# Substitutions in a minibinder against a DUF1488 family protein

The target is a DUF1488 family protein from Hyphomicrobiales.

Target sequence: MSENSPYPDCVKYHAENNSTIFAVTNDDGEVVAVHEVFLSSDAREVGRRTTGLPEEGFVRFRGVGPATIVKDEPEEGMRLWADTGREVWVDVTGIPDSASAAN

Starting binder sequence: MKLIEYSPRSSELYIFVHKKNGRYRIRASDGGGRRAVVDVPSLDALKEVLREYVELARENRAMLMLFFKSPGNWEFEAFRADPEEVLSFVDRQ

A model of the two together, with the target as the first chain:
């Protein structure tokens, strides 16, 4: 369904919830959590939720060199990776869940 | 096999499947902090676990959010409690 996403491998879009999904992977590459950003019809953020065990891994943007760690800002991590081509890992453990209009 | 107790505060049931060396690990979360982990030795056993999660999702009118990781790739699909769609998706992985 989202295999041909324009997003990097760790990001997918969920059309029914209108949400961006960031996969959290451990060192074995297992998806251990997801961080969802829910969007309104005009693409404004209306909520976030992290589900699973985010402390066991990172959102990982594959690139060159040793990983740069970004805290709690997966969109900033994605932008840094896209701008530089460097490996970027995002720790999402400090992002609180927020009320979701997608409920 | 241990299934999570479904939380009435969640409209989604999250299932993370990890395929490695012909074996599968299934992690389940209901969004309310309940978590379960099951390891199974085969695709047939995975399908049996997934049938139970589909039934749980249907009983709770929840969307089943399935994240499937295989070597080098992961896929996501959401299902409205249709076991044949879930099993078909798994067969393609």

Every structure and every effect on binding described here is computed, not measured.

## Candidate 1: Arg80Pro

Problem: For predicted binding to the target, is Arg80Pro an upgrade or a downgrade from the starting binder?

Solution: A predicted downgrade. The binder's Arg80, in a loop, forms a salt bridge with target Glu16. Proline removes the charge and stiffens the backbone, either of which could explain why no reliable complex emerges. The starting binder remains the parent sequence, the best so far and the basis for the next candidate.

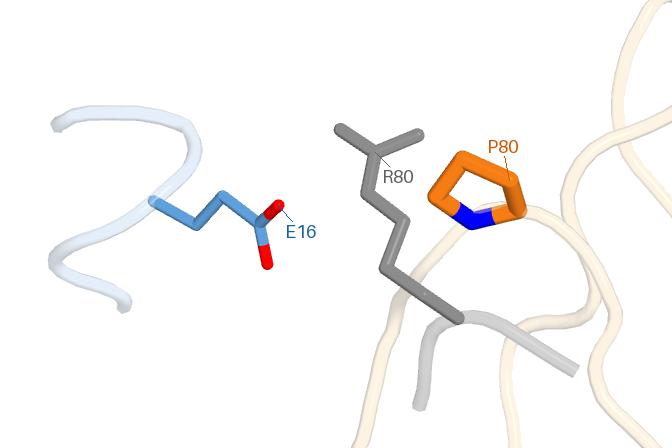
Arg80Pro beside target Glu16, with the old side chain gray, the new one orange and the target blue. Only one of the repeated predictions is pictured each time, with dashes for its possible hydrogen bonds; only those that persist from model to model count as bonds in the text.

## Candidate 2: Trp74Tyr

Problem: Is the Trp74Tyr variant predicted to bind more tightly than the parent sequence?

Solution: No; predicted binding is weaker. On binder strand 5, Trp74 lies against target Asp9, Cys10, Lys12, Ala23 and Val31 and hydrogen-bonds to the Asp9 backbone. The variant's placement is uncertain, but tyrosine's smaller ring probably cannot cover this patch and make the same bond.

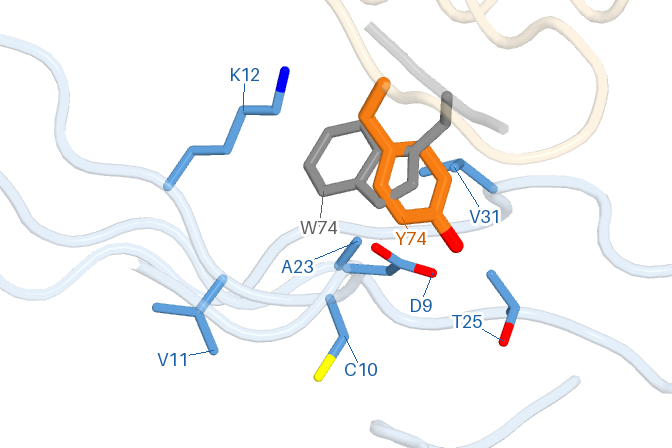
Trp74Tyr among target Asp9, Cys10, Lys12, Ala23 and Val31.

## Candidate 3: Phe16Gln, Arg27Leu, Arg35Leu

Problem: What impact do Phe16Gln, Arg27Leu and Arg35Leu have on computed binding strength?

Solution: Computed strength falls sharply. On binder strands 1 to 3, Phe16 touches target Val31, Ala33 and Val34, Arg27 pairs with target Glu30, and Arg35 rests on target Leu53. No dependable complex results. Both nonpolar packing and a charge pair are at stake, and their shares cannot be separated.

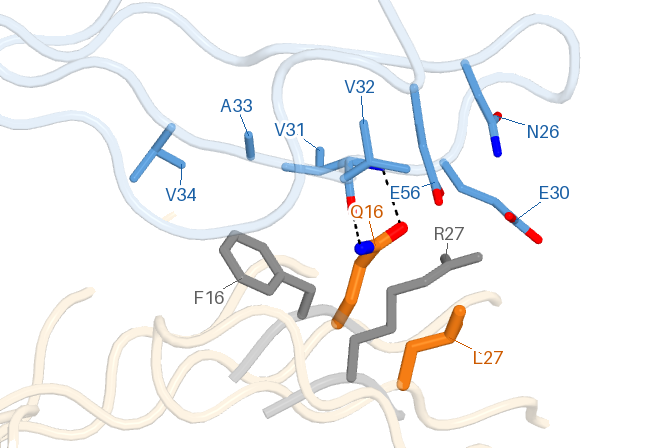
Phe16Gln and Arg27Leu near target Glu30, Val31, Ala33 and Val34.

## Candidate 4: Ala78Ser

Problem: Is Ala78Ser an upgrade or a downgrade for modelled binding?

Solution: A large modelled upgrade. Ala78, on binder strand 5, touches target His14. Serine keeps that contact and adds a hydrogen bond to the histidine, suggesting that a small hydroxyl satisfies a polar partner without crowding it. Ala78Ser joins the parent sequence.

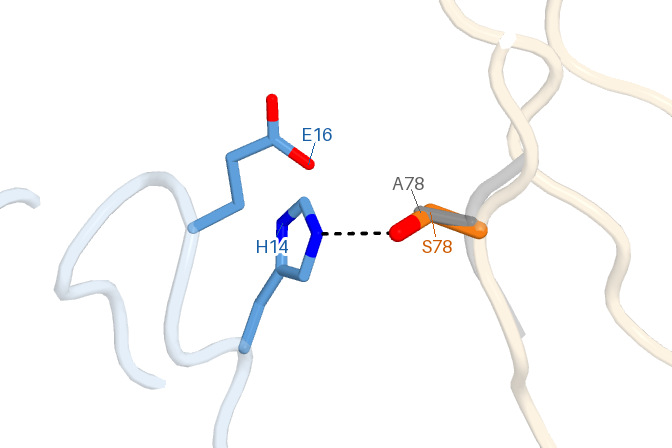
Ala78Ser beside target His14 and Glu16.

## Candidate 5: Glu75Lys, Arg80Leu, Val86Ile

Problem: Do Glu75Lys, Arg80Leu and Val86Ile tighten predicted binding over the parent sequence?

Solution: No; predicted binding is much weaker. Leu80 gives up the salt bridge to target Glu16. Binder position 75 only grazes target Lys12 with either residue, and position 86, in helix 2, makes no lasting contact. The binder's Ser78 gains a hydrogen bond to target Glu16, while its Trp74 loses a backbone bond to target Lys12. The missing bridge is a plausible cause, though not isolated here.

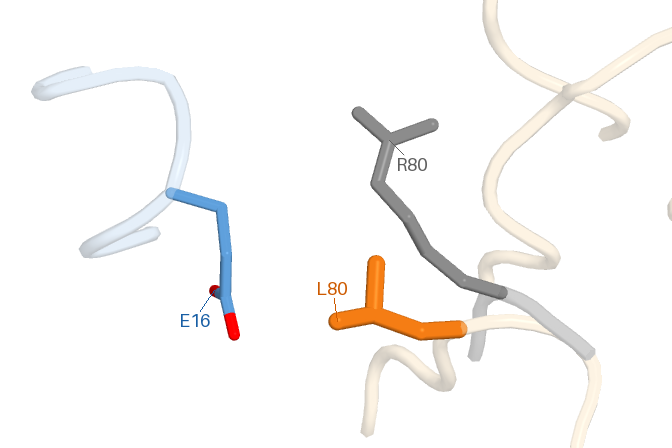
Arg80Leu beside target Glu16.

## Candidate 6: His18Asn, Met65Tyr, Phe76Asn

Problem: How do His18Asn, Met65Tyr and Phe76Asn affect expected binding strength?

Solution: Expected strength drops greatly. In the parent sequence, His18 meets target Glu30, Met65 meets target His14, and Phe76 covers target His14 and Ile21. The candidate cannot be placed with confidence. Enlarging one side chain near that histidine while making another small and polar may spoil the fit.

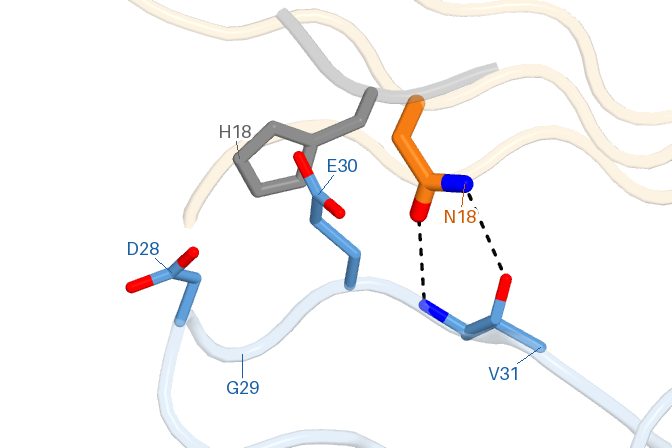
His18Asn near target Asp28, Gly29, Glu30 and Val31.

## Candidate 7: Arg25Asn

Problem: For predicted binding, is Arg25Asn an upgrade or a downgrade?

Solution: A predicted downgrade. In the current parent sequence, Arg25 on strand 2 forms a salt bridge with target Glu30. The shorter, neutral asparagine holds no contact. Binder Arg27 gains a bridge to target Glu56, but this apparently does not compensate.

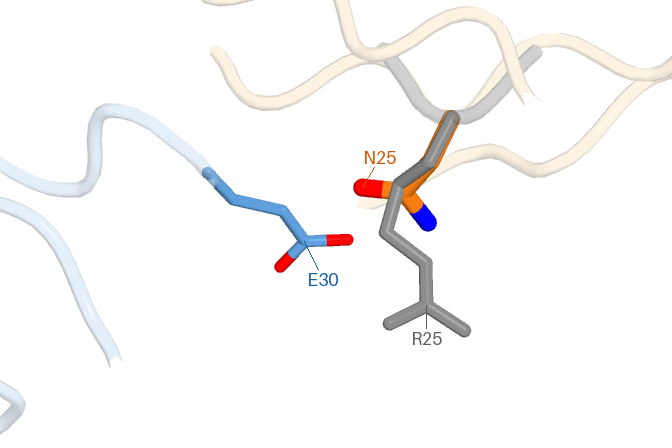
Arg25Asn beside target Glu30.

## Candidate 8: Tyr14Thr, Arg25Tyr, Phe76Glu

Problem: With Tyr14Thr, Arg25Tyr and Phe76Glu, is modelled binding tighter than for the parent sequence?

Solution: No; modelled binding is far weaker. Binder Tyr14 lies on target Val34 and Thr51 and hydrogen-bonds to target Glu36 and Arg49. Its ring disappears along with the charge facing target Glu30 and the ring covering target His14 and Ile21. Any of these losses could contribute, and no trustworthy arrangement remains to inspect.

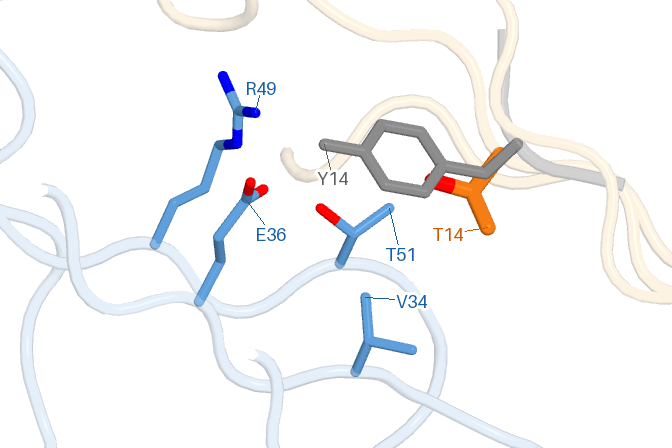
Tyr14Thr among target Val34, Glu36, Arg49 and Thr51.

## Candidate 9: Phe16Tyr

Problem: What does Phe16Tyr do to computed binding strength?

Solution: Computed strength decreases steeply. Like phenylalanine, tyrosine at this strand 1 position touches target Val31 and Ala33, and it adds a hydrogen bond to the backbone of target Thr51. The contacts do not explain the loss, so an extra hydrogen bond is no guarantee of improvement.

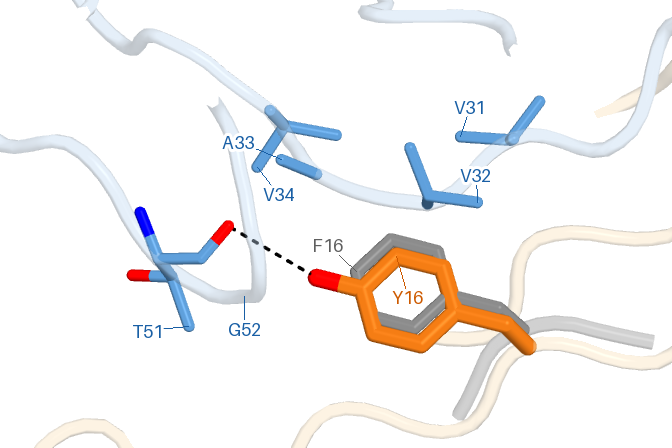
Phe16Tyr near target Val31, Ala33 and Thr51.

## Candidate 10: Arg9Lys, Phe16Leu, Lys69Gln

Problem: Is the combination of Arg9Lys, Phe16Leu and Lys69Gln an upgrade or a downgrade?

Solution: A large predicted downgrade. Binder position 9 has no stable contact either way. Leu16 trades target Val31 and Ala33 for Val32. Where Lys69 touches target Gly29, Gln69 hydrogen-bonds to the backbones of target Gly29 and Val31. The whole binder shifts, and despite some new packing, its Tyr14 loses target Val34, Glu36 and Arg49. That displacement may be the cost, with no single substitution clearly responsible.

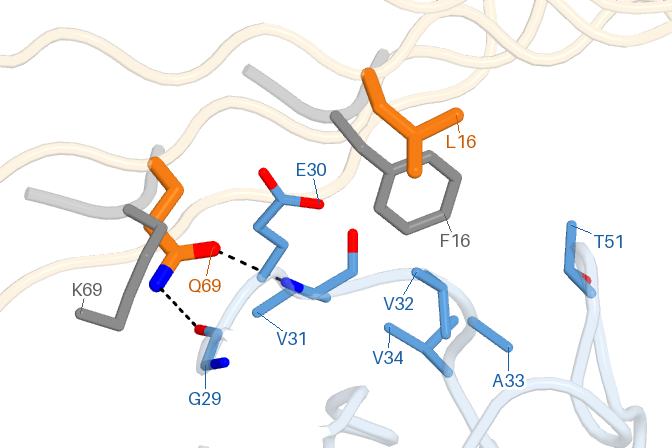
Phe16Leu and Lys69Gln along target Gly29 to Val34.

## Candidate 11: Arg80Glu

Problem: Is the Arg80Glu variant expected to bind more tightly than the parent sequence?

Solution: No; expected binding is much weaker. The salt bridge to target Glu16 vanishes, and binder Glu80 finds no lasting partner. The two acids probably repel. Together with the proline result, this suggests that arginine's charge pairing matters here.

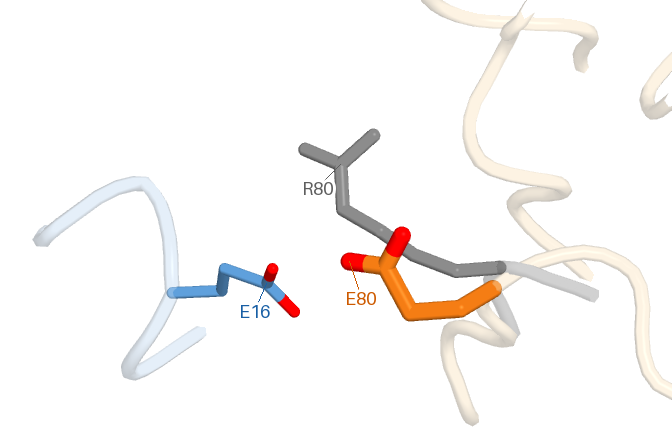
Arg80Glu beside target Glu16.

## Candidate 12: Glu12Thr, Phe76Tyr, Ser78Ala

Problem: What is the impact of Glu12Thr, Phe76Tyr and Ser78Ala on predicted binding strength?

Solution: Predicted strength decreases greatly. Thr12 loses the salt bridge to target Arg49, Tyr76 keeps target Ile21 but exchanges His14 for Val34, and Ala78 no longer bonds to or touches target His14. Binder Met63 also leaves that histidine, and binder Arg25 and Arg80 lose their salt bridges. The combination seems to loosen the His14 patch in particular.

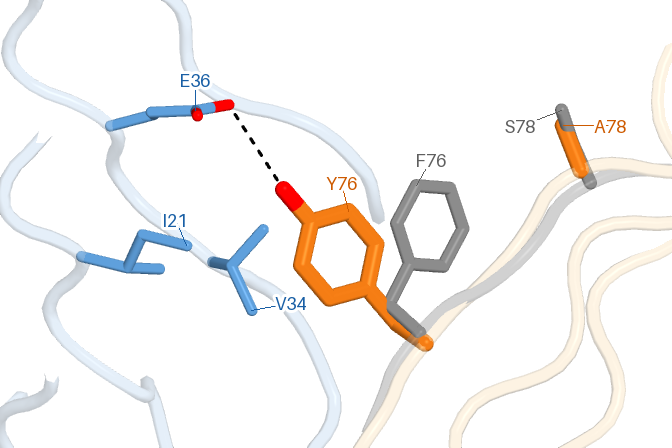
Phe76Tyr and Ser78Ala with target Ile21, Val34 and Glu36, the old binder overlaid on the new pose.

## Candidate 13: Phe76Glu

Problem: Taken alone, is Phe76Glu an upgrade or a downgrade?

Solution: A large computed downgrade. Phe76, on binder strand 5, covers target His14 and Ile21, and with glutamate there is no convincing docked arrangement. A carboxylate is costly to remove from water, so it is probably a poor replacement for a ring against isoleucine.

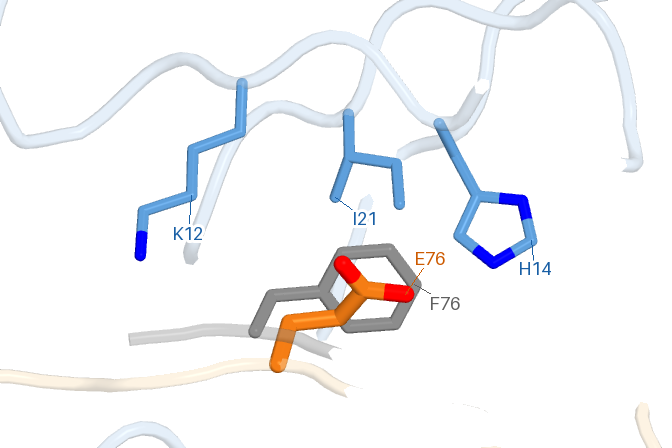
Phe76Glu near target Lys12, His14 and Ile21.

## Candidate 14: Phe67Trp

Problem: Does Phe67Trp give tighter predicted binding than the parent sequence?

Solution: No; predicted binding is far weaker. Phe67, on binder strand 4, sits against target Ile21 and Val34. Tryptophan is also aromatic, yet it leaves the binder's position uncertain. Its larger ring system may simply not fit.

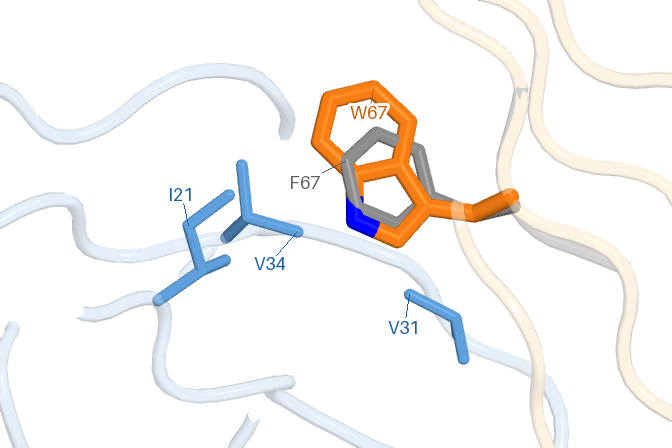
Phe67Trp near target Ile21, Val31 and Val34.

## Candidate 15: Tyr14Ile

Problem: How does Tyr14Ile change modelled binding strength?

Solution: Modelled strength falls sharply. Isoleucine on binder strand 1 retains target Thr51 but loses target Val34 and the hydrogen bonds to target Glu36 and Arg49. Binder Lys69 also leaves target Gly29. This partly nonpolar, partly charged patch appears to need tyrosine's reach and hydroxyl.

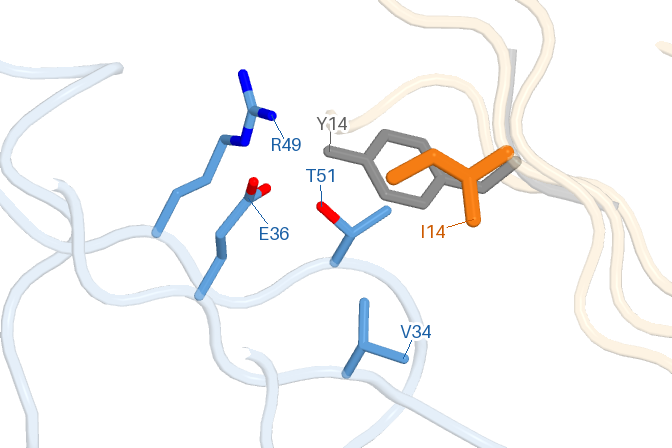
Tyr14Ile among target Val34, Glu36, Arg49 and Thr51.

## Candidate 16: Phe16Val, Glu75His, Arg80Lys

Problem: Do Phe16Val, Glu75His and Arg80Lys amount to an upgrade or a downgrade?

Solution: A large predicted downgrade. In the parent sequence, Phe16 covers target Val31 and Ala33, Glu75 brushes target Lys12, and Arg80 pairs with target Glu16. The candidate yields no reliable complex. Valine may be too short to replace the ring, and lysine's adequacy at position 80 cannot be judged separately.

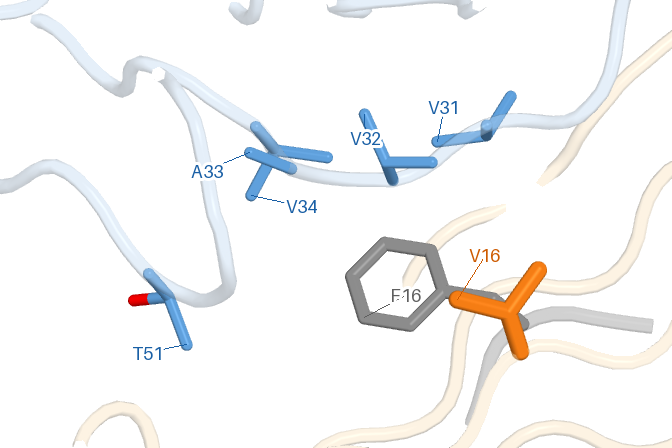
Phe16Val near target Val31, Ala33, Val34 and Thr51.

## Candidate 17: Lys69His

Problem: Is the Lys69His variant computed to bind more tightly than the parent sequence?

Solution: No; computed binding is much weaker. Lys69, on binder strand 4, touches Gly29 in a target loop. Histidine keeps that contact, hydrogen-bonds to the same glycine's backbone and also meets target Glu30. These added contacts leave the decline unexplained.

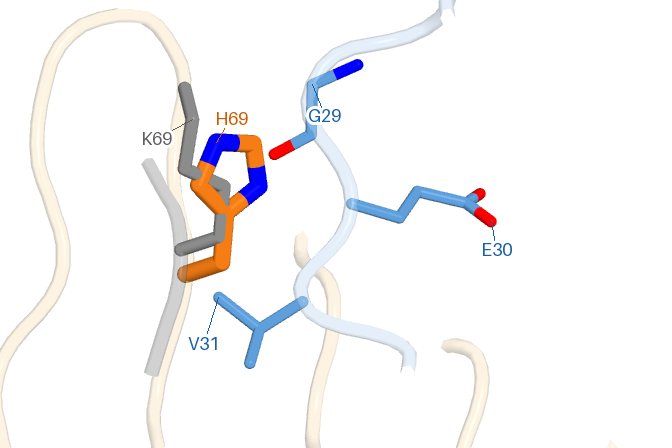
Lys69His beside target Gly29, Glu30 and Val31.

## Candidate 18: Lys69Ser

Problem: What impact does Lys69Ser have on predicted binding strength?

Solution: Predicted strength increases greatly. In place of lysine's contact with target Gly29, serine settles against target Glu30 and Val31 and hydrogen-bonds to the Val31 backbone. Binder Lys20 and Arg27 gain salt bridges to target Asp28 and Glu56 respectively, and binder Tyr14 now presses against target Glu36, although binder Trp74 loses its backbone bond to target Lys12. A small side chain may let the target loop approach more closely than lysine or histidine does. Lys69Ser joins Ala78Ser in the parent sequence.

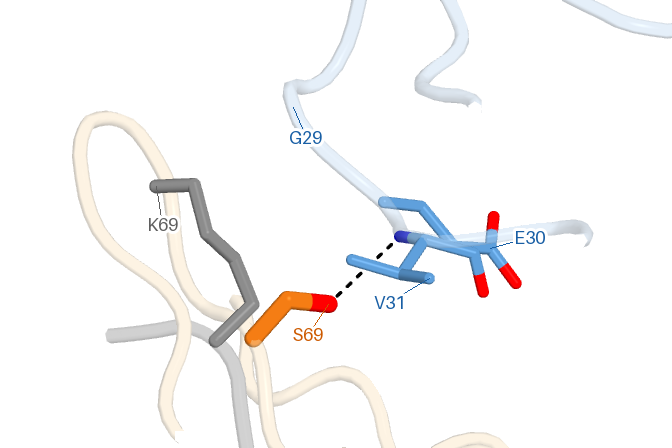
Lys69Ser beside target Gly29, Glu30 and Val31.

## Candidate 19: Ser7Asp, Gly31Leu, Arg34Asn

Problem: For modelled binding, are Ser7Asp, Gly31Leu and Arg34Asn an upgrade or a downgrade?

Solution: A modelled upgrade. The binder's loop residue Gly31 only skims target Thr51, whereas Leu31 lies against target Arg49. Binder positions 7 and 34 hold no lasting contact before or after. The added packing may outweigh a new close approach of like charges, binder Glu12 and target Glu36, but no substitution is tested alone. All three are kept.

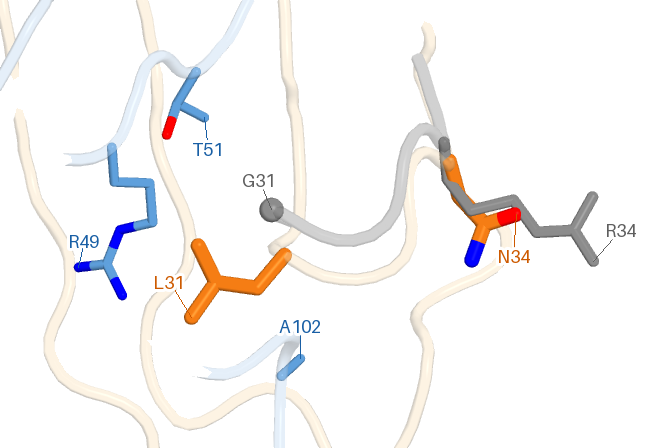
Gly31Leu and Arg34Asn with target Arg49, Thr51 and Ala102.

## The resulting binder and what the target wants

The best design overall carries Ser7Asp, Gly31Leu, Arg34Asn, Lys69Ser and Ala78Ser. It is predicted to bind far better than the starting binder, with a confidently modelled interface.

Final binder sequence: MKLIEYDPRSSELYIFVHKKNGRYRIRASDLGGNRAVVDVPSLDALKEVLREYVELARENRAMLMLFFSSPGNWEFESFRADPEEVLSFVDRQ

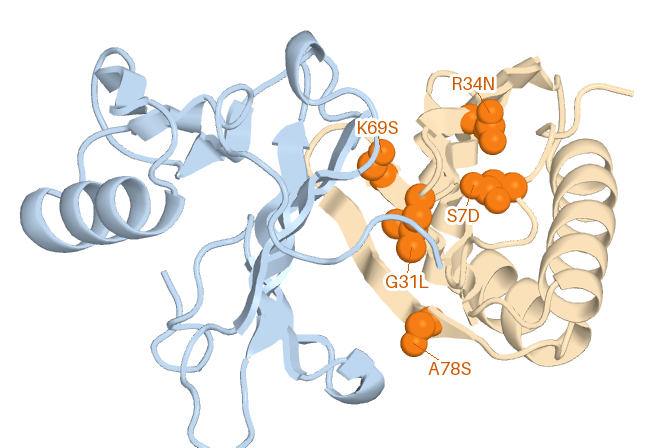
The final complex, with the target pale blue, the binder pale orange and side chains that differ from the start as orange spheres.

The predictions favor a binder sheet that presents closely fitted aromatic side chains: Tyr14 toward target Val34, Glu36 and Arg49, Phe16 on target Val31 and Ala33, Phe67 on target Ile21 and Val34, Trp74 near target Asp9 to Lys12, and Phe76 on target His14 and Ile21. At binder positions 16, 67 and 74, even the aromatic replacements tried fare worse.

Beside these rings, the predictions favor small hydrogen-bonding residues, with Ser69 facing the backbone of target Val31 and Ser78 facing target His14. Each gives a large computed gain on its own. Arginine is preferred at binder position 80, opposite target Glu16, and over asparagine at position 25, although the latter's bridge to target Glu30 is not among the final contacts. Leucine at binder position 31 has support only as part of a group.

The changes to avoid, by these predictions, are shrinking, enlarging or charging the aromatic residues, removing positive charge opposite the target's glutamates, and placing a bulky side chain at binder position 69.